# Substitutions in a nanobody against a DUF433 protein

The target was a DUF433 domain-containing protein from Nostocales.

Target sequence: MTLKELEQQLLALSPGEKLQAIHLLAQSLGNHWQGIEKTPRVSGGEACIAKTRIPVWVLVEARRLGYSDADLLTSYPTITATDLANAWVYAEAHPDEIELAIERNEVA

Starting nanobody, numbered sequentially along the chain: EVQLVESGGGVVQPGGSLRLSCAASGFPVILMALYWYRQAAGIERELIASIEQFDKTYYVDSVKGRFTISRDNSENTMYLQMNSLRAEDTGLYYCTAIRSLPGPRAGRPRPRYWGQGTLVTVSS

Folding the sequences together gives this model.
């Protein structure tokens, strides 16, 4: 079953049911976002590209400094374009978490 | 709390090679401008190599073609590969950094963070 097959049913939910579905889906994702992991040994378990110590907030800050996706792939040659796309999806879904991580590390 | 720790210094014969490492902690090196300085006895510290945003590098003429600065953003470490070493390369080598800063501080760098230095001795 694909998301496209569920689309009409999801959009037909009442506002309360939509909220419950969002919470259910968010709960099922928990610490299992595609390609992103929280690793205790990296700055207190910040969200990182899976199997790396590259925090999503670092990638967000580098992009703000002008790094393109191509620049980032050159700077981190062990990651793929898919890894980077997963990081951007994570950052869009967790804007307050990423901003807090950036702020916390500005003092460090 | 940015901390920089150099390693890899030692005694080497003229024409030899050494690789210096600078392990950084407290901030990601991709977001820094990083520099190697050296200090020979009786001389002021001199900038010899830099690596800035987008891996843009600079070398003073005396080391061009012999030294290569690089960084491993995943390991948060900067390197200086020194080949064809000469007696005049003897000195204390410092890893230094500035957090990448927008604004008018173009020109001569003023690194805010310094390591303790690692000694390189080139002797016959």
């Amino acid at each position: 079953m694909t998301l496209k097959e569920l689309e009409q049913q999801l959009l037909a939910l009442s506002p309360g049911e939509k909220l419950q579905a969002i919470h259910l889906l968010a709960q099922s994702l928990g610490n299992h976002w595609q390609g992103i992991e929280k690793t205790p040994r990296v700055s207190g378990g910040e969200a990182c590209i899976a199997k790396t110590r590259i925090p999503v907030w670092v990638l967000v800050e580098a992009r703000r400094l002008g790094y393109s996706d191509a620049d980032l792939l050159t700077s981190y040659p062990t990651i793929t374009a898919t890894d980077l796309a997963n990081a951007w999806v994570y950052a869009e879904a967790h804007p307050d978490e990423i901003e807090l991580a950036i702020e916390r590390n500005e003092v460090a | 709390e940015v901390q920089l720790v150099e390693s890899g210094g030692g005694v080497v014969q003229p024409g030899g090679s050494l690789r210096l490492s600078c392990a950084a902690s407290g901030f990601p090196v991709i977001l820094m401008a990083l520099y190697w300085y050296r200090q020979a006895a009786g001389i002021e510290r001199e900038l010899i190599a830099s690596i800035e945003q987008f891996d843009k590098t600079y070398y003073v003429d005396s080391v061009k073609g012999r030294f290569t600065i690089s960084r491993d953003n995943s390991e948060n470490t900067m390197y200086l590969q020194m080949n064809s070493l000469r007696a005049e390369d003897t000195g204390l080598y410092y890893c230094t950094a500035i957090r990448s800063l927008p604004g008018p501080r173009a020109g001569r760098p003023r690194p805010r963070y310094w390591g303790q230095g690692t000694l390189v001795t080139v002797s016959s």

All structures and binding effects described here were predicted by computation, not measured by experiment.

## 1. Q53V

The binder bearing Q53V was predicted to underperform the starting design by a wide margin. The glutamine, in CDR2, had rested against target Y67. Valine is shorter and nonpolar, but this mutant could not be placed reliably on the target, so no new contacts were available to explain the loss.

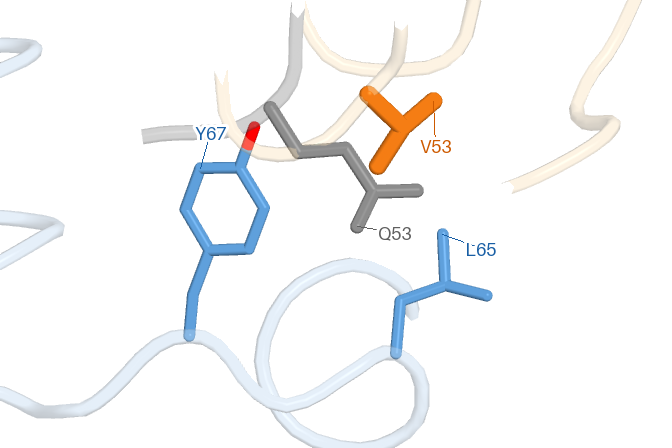
Q53V beside target L65 and Y67, with the old side chain in gray, the new one in orange and target residues in blue. In every panel, a dashed line is a polar contact in that particular model; a bond that most other predictions lack is treated as absent in the text.

## 2. R99Q

When R99Q was introduced, the modelled complex was far weaker. This CDR3 arginine had touched target E106 and hydrogen-bonded to the backbone of E106 and A108. The mutant had no dependable binding geometry, perhaps because glutamine lacks the reach and positive charge that suit the target's acidic C-terminal end.

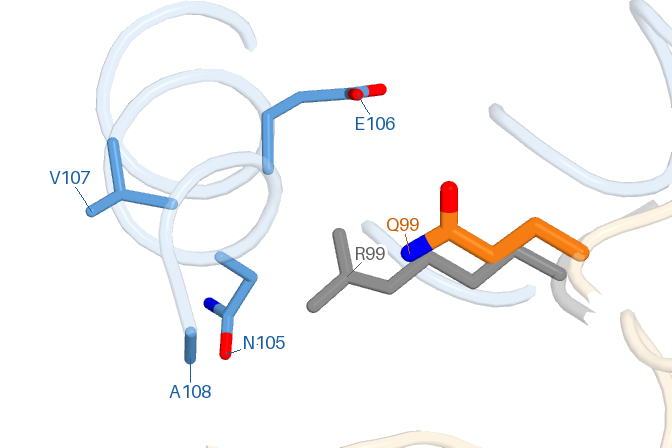
R99Q laid onto the earlier design's pose, with target N105, E106, V107 and A108.

## 3. L31Y

L31Y yielded a much looser binder in the predictions. The leucine, in CDR1, had nestled against W57, E61 and A62 on a target helix. With tyrosine the binder's placement became uncertain, suggesting that the large ring did not fit there.

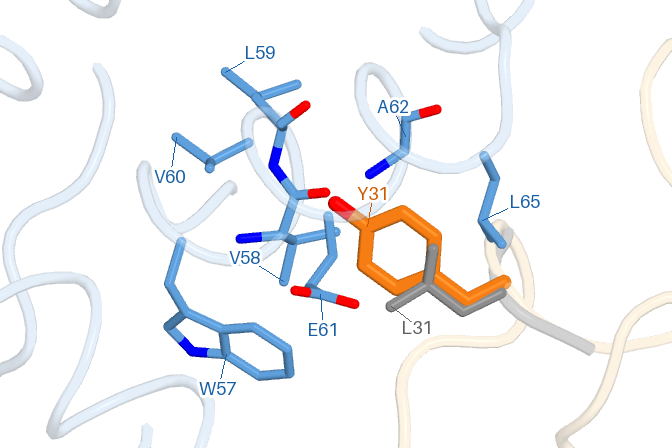
L31Y superimposed on the earlier pose, with target W57 through A62 and L65.

## 4. L31A

In silico, L31A sharply lowered the expected affinity, again leaving no trustworthy pose. Alanine's methyl group was probably too small to cover the helix surface that leucine had occupied. Together with the tyrosine mutant, this pointed to a narrow size preference.

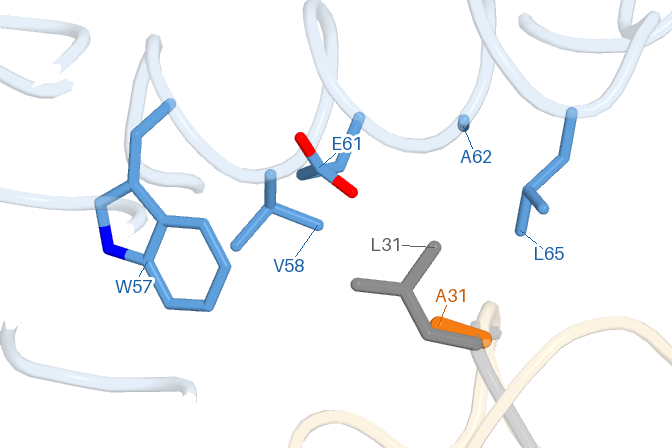
L31A overlaid on the earlier pose, with target W57, V58, E61, A62 and L65.

## 5. F54L

The binder bearing F54L was predicted to outperform the starting design, and it became the running best. In CDR2, leucine kept phenylalanine's contacts with target G66, Y67 and D71, including the backbone hydrogen bond to Y67.

The differences lay elsewhere: binder L31 reached target L65, while binder Q53 eased away from target Y67 and framework N73 lost its hydrogen bond to the backbone of target S75. Removing the bulky ring may have let the binder settle more favorably.

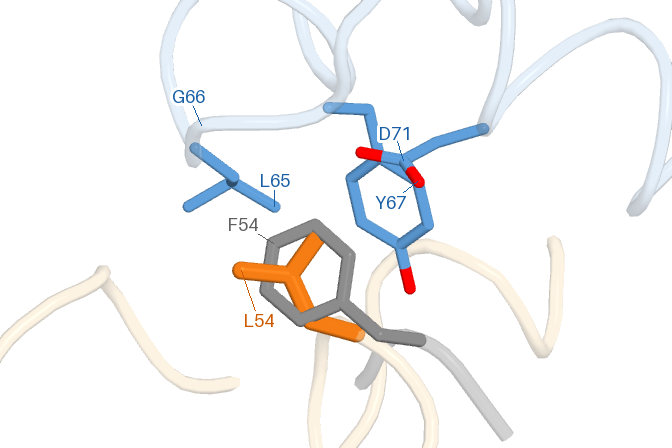
F54L with target L65, G66, Y67 and D71.

## 6. I30M

With I30M added, the predicted complex was far weaker than that of the running best. The CDR1 isoleucine had lain against target Y67 and Y76, with a backbone hydrogen bond to Y67. Methionine kept all of this and also reached target A62 and L72.

Binder S74 gained a backbone hydrogen bond with target S75, but binder L31 and N73 lost contact with target L65 and Y76, respectively. The longer, more flexible side chain may have made its extra contacts at its neighbors' expense.

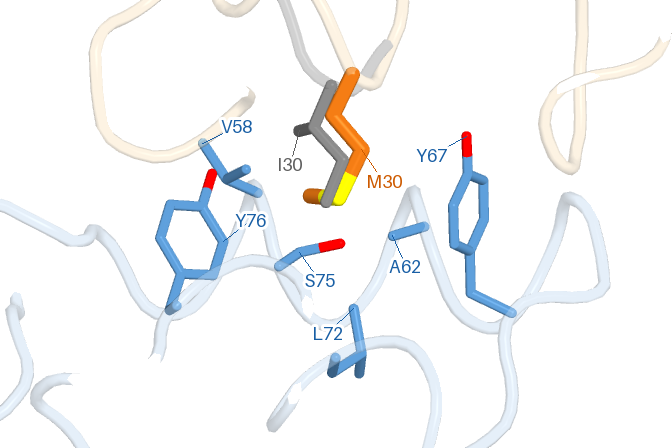
I30M among target A62, Y67, L72 and Y76.

## 7. P28D

P28D, applied to the running best, yielded a much looser predicted binder that could not be positioned with confidence. The CDR1 proline had sat against target W57 and V58. Pressing a charged aspartate onto this hydrophobic patch would strip water from it with little compensation, a likely reason for the loss.

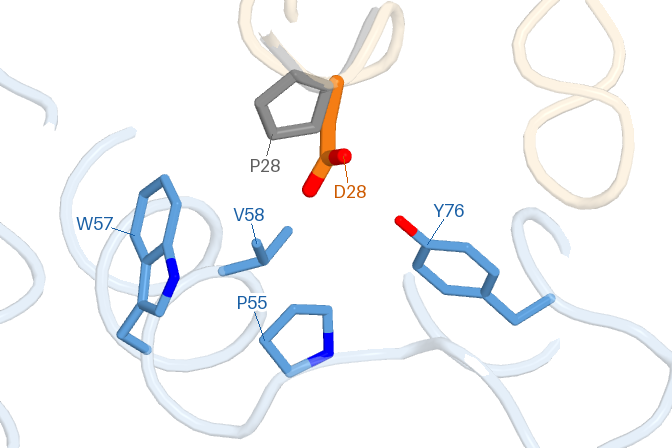
P28D laid onto the earlier pose, with target P55, W57, V58 and Y76.

## 8. Q53V on the F54L background

In silico, Q53V now greatly raised the expected affinity, making Q53V/F54L the running best. Glutamine had only grazed target L65 and Y67 in this background, whereas valine sat snugly against both, plausibly because its compact nonpolar side chain suited their hydrophobic surfaces.

The same substitution had fared very badly in mutant 1, and the two backgrounds differed only at binder position 54. A rejected substitution can therefore deserve another test once its neighbor has changed.

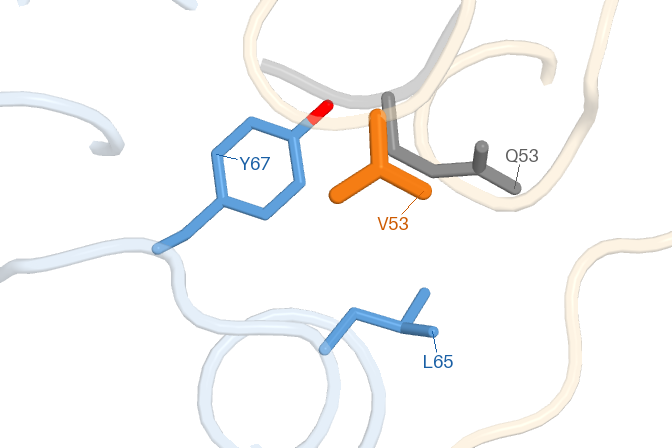
Q53V against target L65 and Y67.

## 9. I30F

The binder bearing I30F fell far short of the running best in the predictions. Phenylalanine still touched target Y67 and Y76 and added A62, L72 and S75, but the backbone hydrogen bond to Y67 disappeared. Binder L54 also lost target D71, although binder R99 gained contact with target E106. As with methionine, touching more residues did not help, suggesting that this site preferred isoleucine's compact, branched shape.

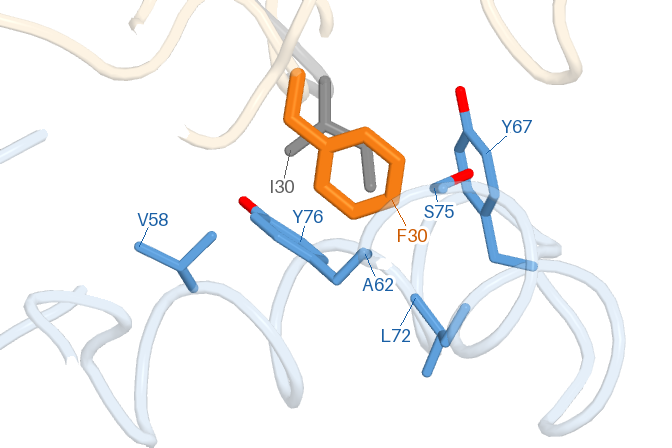
I30F among target A62, Y67, L72, S75 and Y76.

## 10. M32Y

When M32Y was introduced, the modelled complex was tighter, and M32Y/Q53V/F54L became the running best. The CDR1 methionine had made no consistent contact, whereas tyrosine, which carries a hydroxyl on a rigid ring, hydrogen-bonded to target N105.

Binder S74 also gained a backbone hydrogen bond with target S75 and contact with Y76, and binder R99 met target E61. Binder V53 and N73 drew away from target L65 and Y76, respectively. The benefit may have come from both the new tyrosine bond and this wider adjustment.

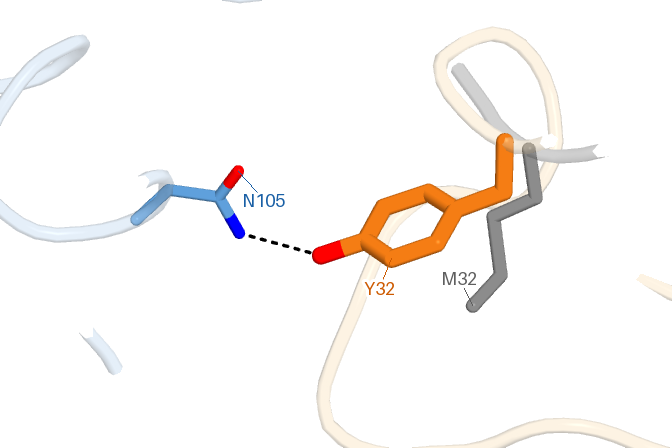
M32Y beside target N105.

## 11. V53I

V53I yielded a binder predicted to be roughly equivalent to the running best, so valine stayed. Isoleucine kept the contact with target Y67 and extended to L65. Either branched hydrophobic residue apparently served, with no clear return on the extra carbon.

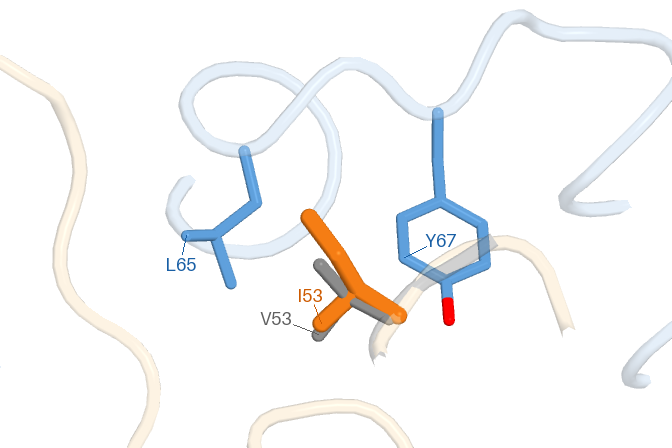
V53I with target L65 and Y67.

## 12. L31K

In silico, L31K lowered the expected affinity steeply. Leucine had by now been in contact with target W57, V58, E61, A62 and L65. Lysine retained all but A62 and formed a salt bridge with E61.

Elsewhere, binder Y32 lost its hydrogen bond to target N105, binder L54 lost target D71, and binder R99 shifted its packing from target E61 to E106. The salt bridge probably could not repay these disruptions and the cost of placing a charge in a largely hydrophobic site.

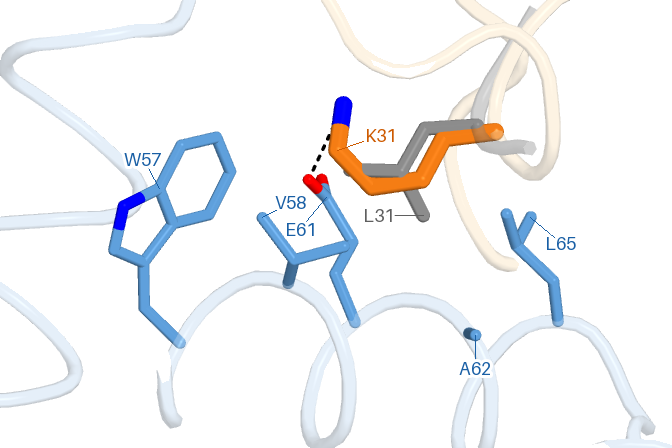
L31K among target W57, V58, E61, A62 and L65.

## 13. P111I

The binder bearing P111I was predicted to perform like the running best, and the substitution was not kept. Proline and isoleucine alike only brushed target A108, so this CDR3 position seemed too peripheral for the exchange to matter.

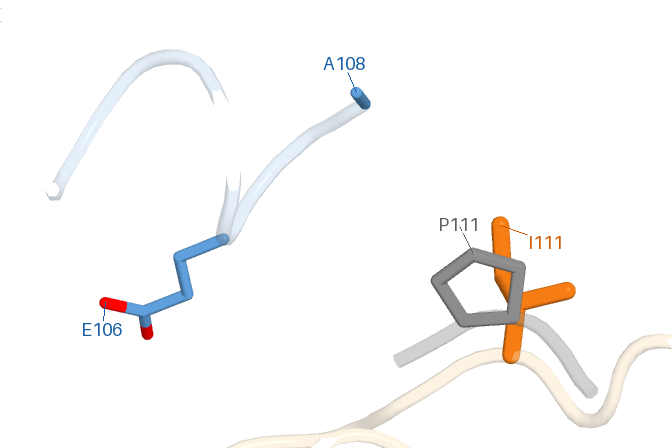
P111I near target E106 and A108.

## 14. R112K

With R112K introduced, the computed complex was about as tight as before, and arginine stayed. Neither side chain at this CDR3 position engaged the target steadily, and the positive charge was conserved, which probably explained the neutral result.

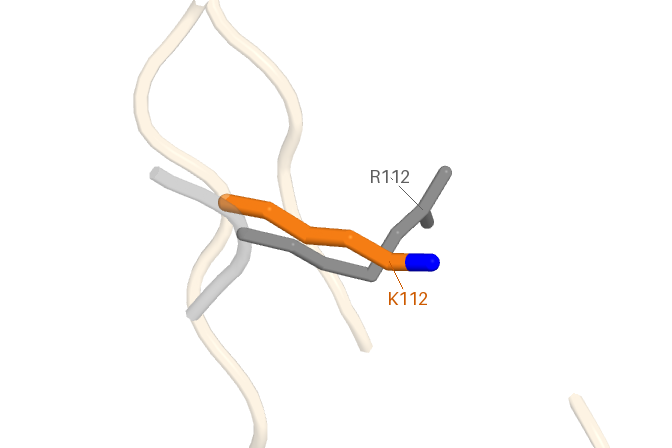
R112K, with no target residue close enough to be drawn.

## 15. P28W

P28W yielded a predicted binder on a par with the running best and was not carried forward. Tryptophan preserved proline's contacts with target W57 and V58 and spread onto target R53, I54 and P55. Binder I30 and P111 also reached target A62 and V107, respectively.

However, binder Y32 and R99 lost their hydrogen bonds to target N105, as did binder Y113 to the backbone of target A108. The added packing and the lost polar contacts may have cancelled out.

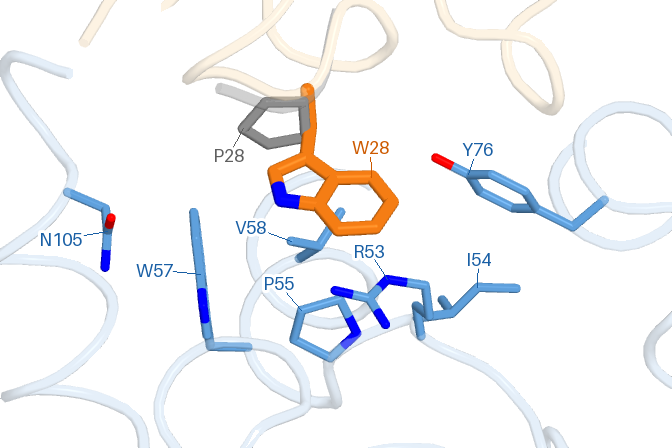
P28W with target R53, I54, P55, W57, V58, Y76 and N105.

## 16. Y58N

In silico, Y58N left the expected affinity essentially unaltered, and tyrosine was retained. Neither residue at this CDR2 position held a lasting contact with the target, which likely explained why so large a change in size was tolerated.

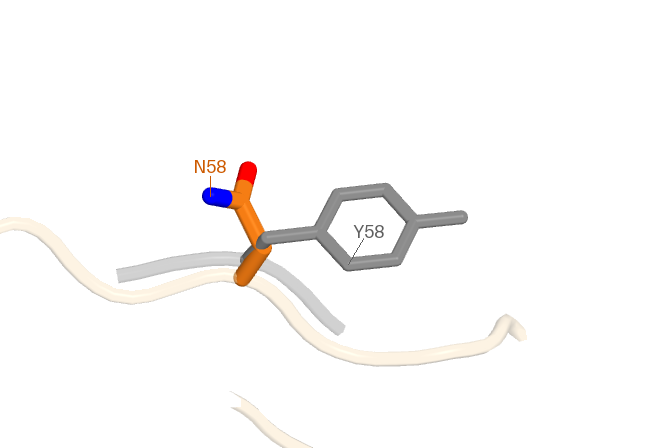
Y58N, with no target residue near enough to show.

## 17. L54N

The binder bearing L54N performed much like the running best in the predictions, so leucine stayed. Asparagine gave up leucine's contacts with target G66, Y67 and D71, but binder V53 took over the backbone hydrogen bonding to target Y67, which may have compensated. This suggested that the earlier benefit of F54L owed more to removing phenylalanine than to leucine itself.

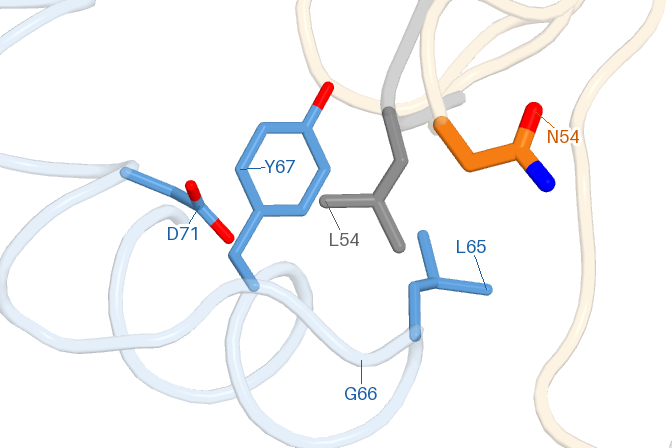
L54N with target L65, G66, Y67 and D71.

## The best design and what the predictions favored

The overall best design was M32Y/Q53V/F54L, predicted to bind far better than the start and modelled with a confident interface.

Final sequence: EVQLVESGGGVVQPGGSLRLSCAASGFPVILYALYWYRQAAGIERELIASIEVLDKTYYVDSVKGRFTISRDNSENTMYLQMNSLRAEDTGLYYCTAIRSLPGPRAGRPRPRYWGQGTLVTVSS

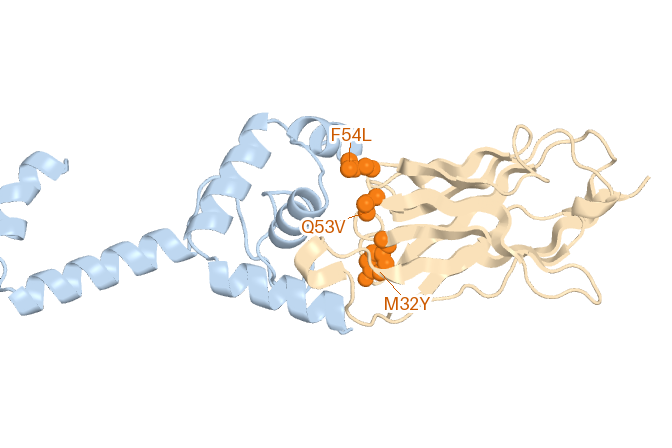
The whole final complex, with the target in pale blue, the binder in pale orange and the side chains changed by M32Y/Q53V/F54L as orange spheres.

The predictions favored a closely fitted hydrophobic center in the binder's CDR1: isoleucine at 30 against target Y67 and Y76, and leucine at 31 against the target helix from W57 to L65. Binder position 28 accepted proline or tryptophan over target W57 and V58. In CDR2, valine or isoleucine at 53 suited target Y67 once leucine had replaced phenylalanine at 54, where asparagine also served.

Around this center, the favored contacts were largely polar. Binder Y32 hydrogen-bonded to target N105, and binder R99 engaged both target N105 and E61. In the final model, binder R105 formed salt bridges with target E61 and E106, and binder R108 with target E106, although neither arginine was varied.

The changes to avoid, according to the predictions, were aspartate at binder position 28, methionine or phenylalanine at 30, a much smaller, bulkier or positively charged residue at 31, and glutamine at 99. Overall, they favored side chains that fitted the hydrophobic surface while preserving the surrounding hydrogen bonds over those that simply touched more of the target.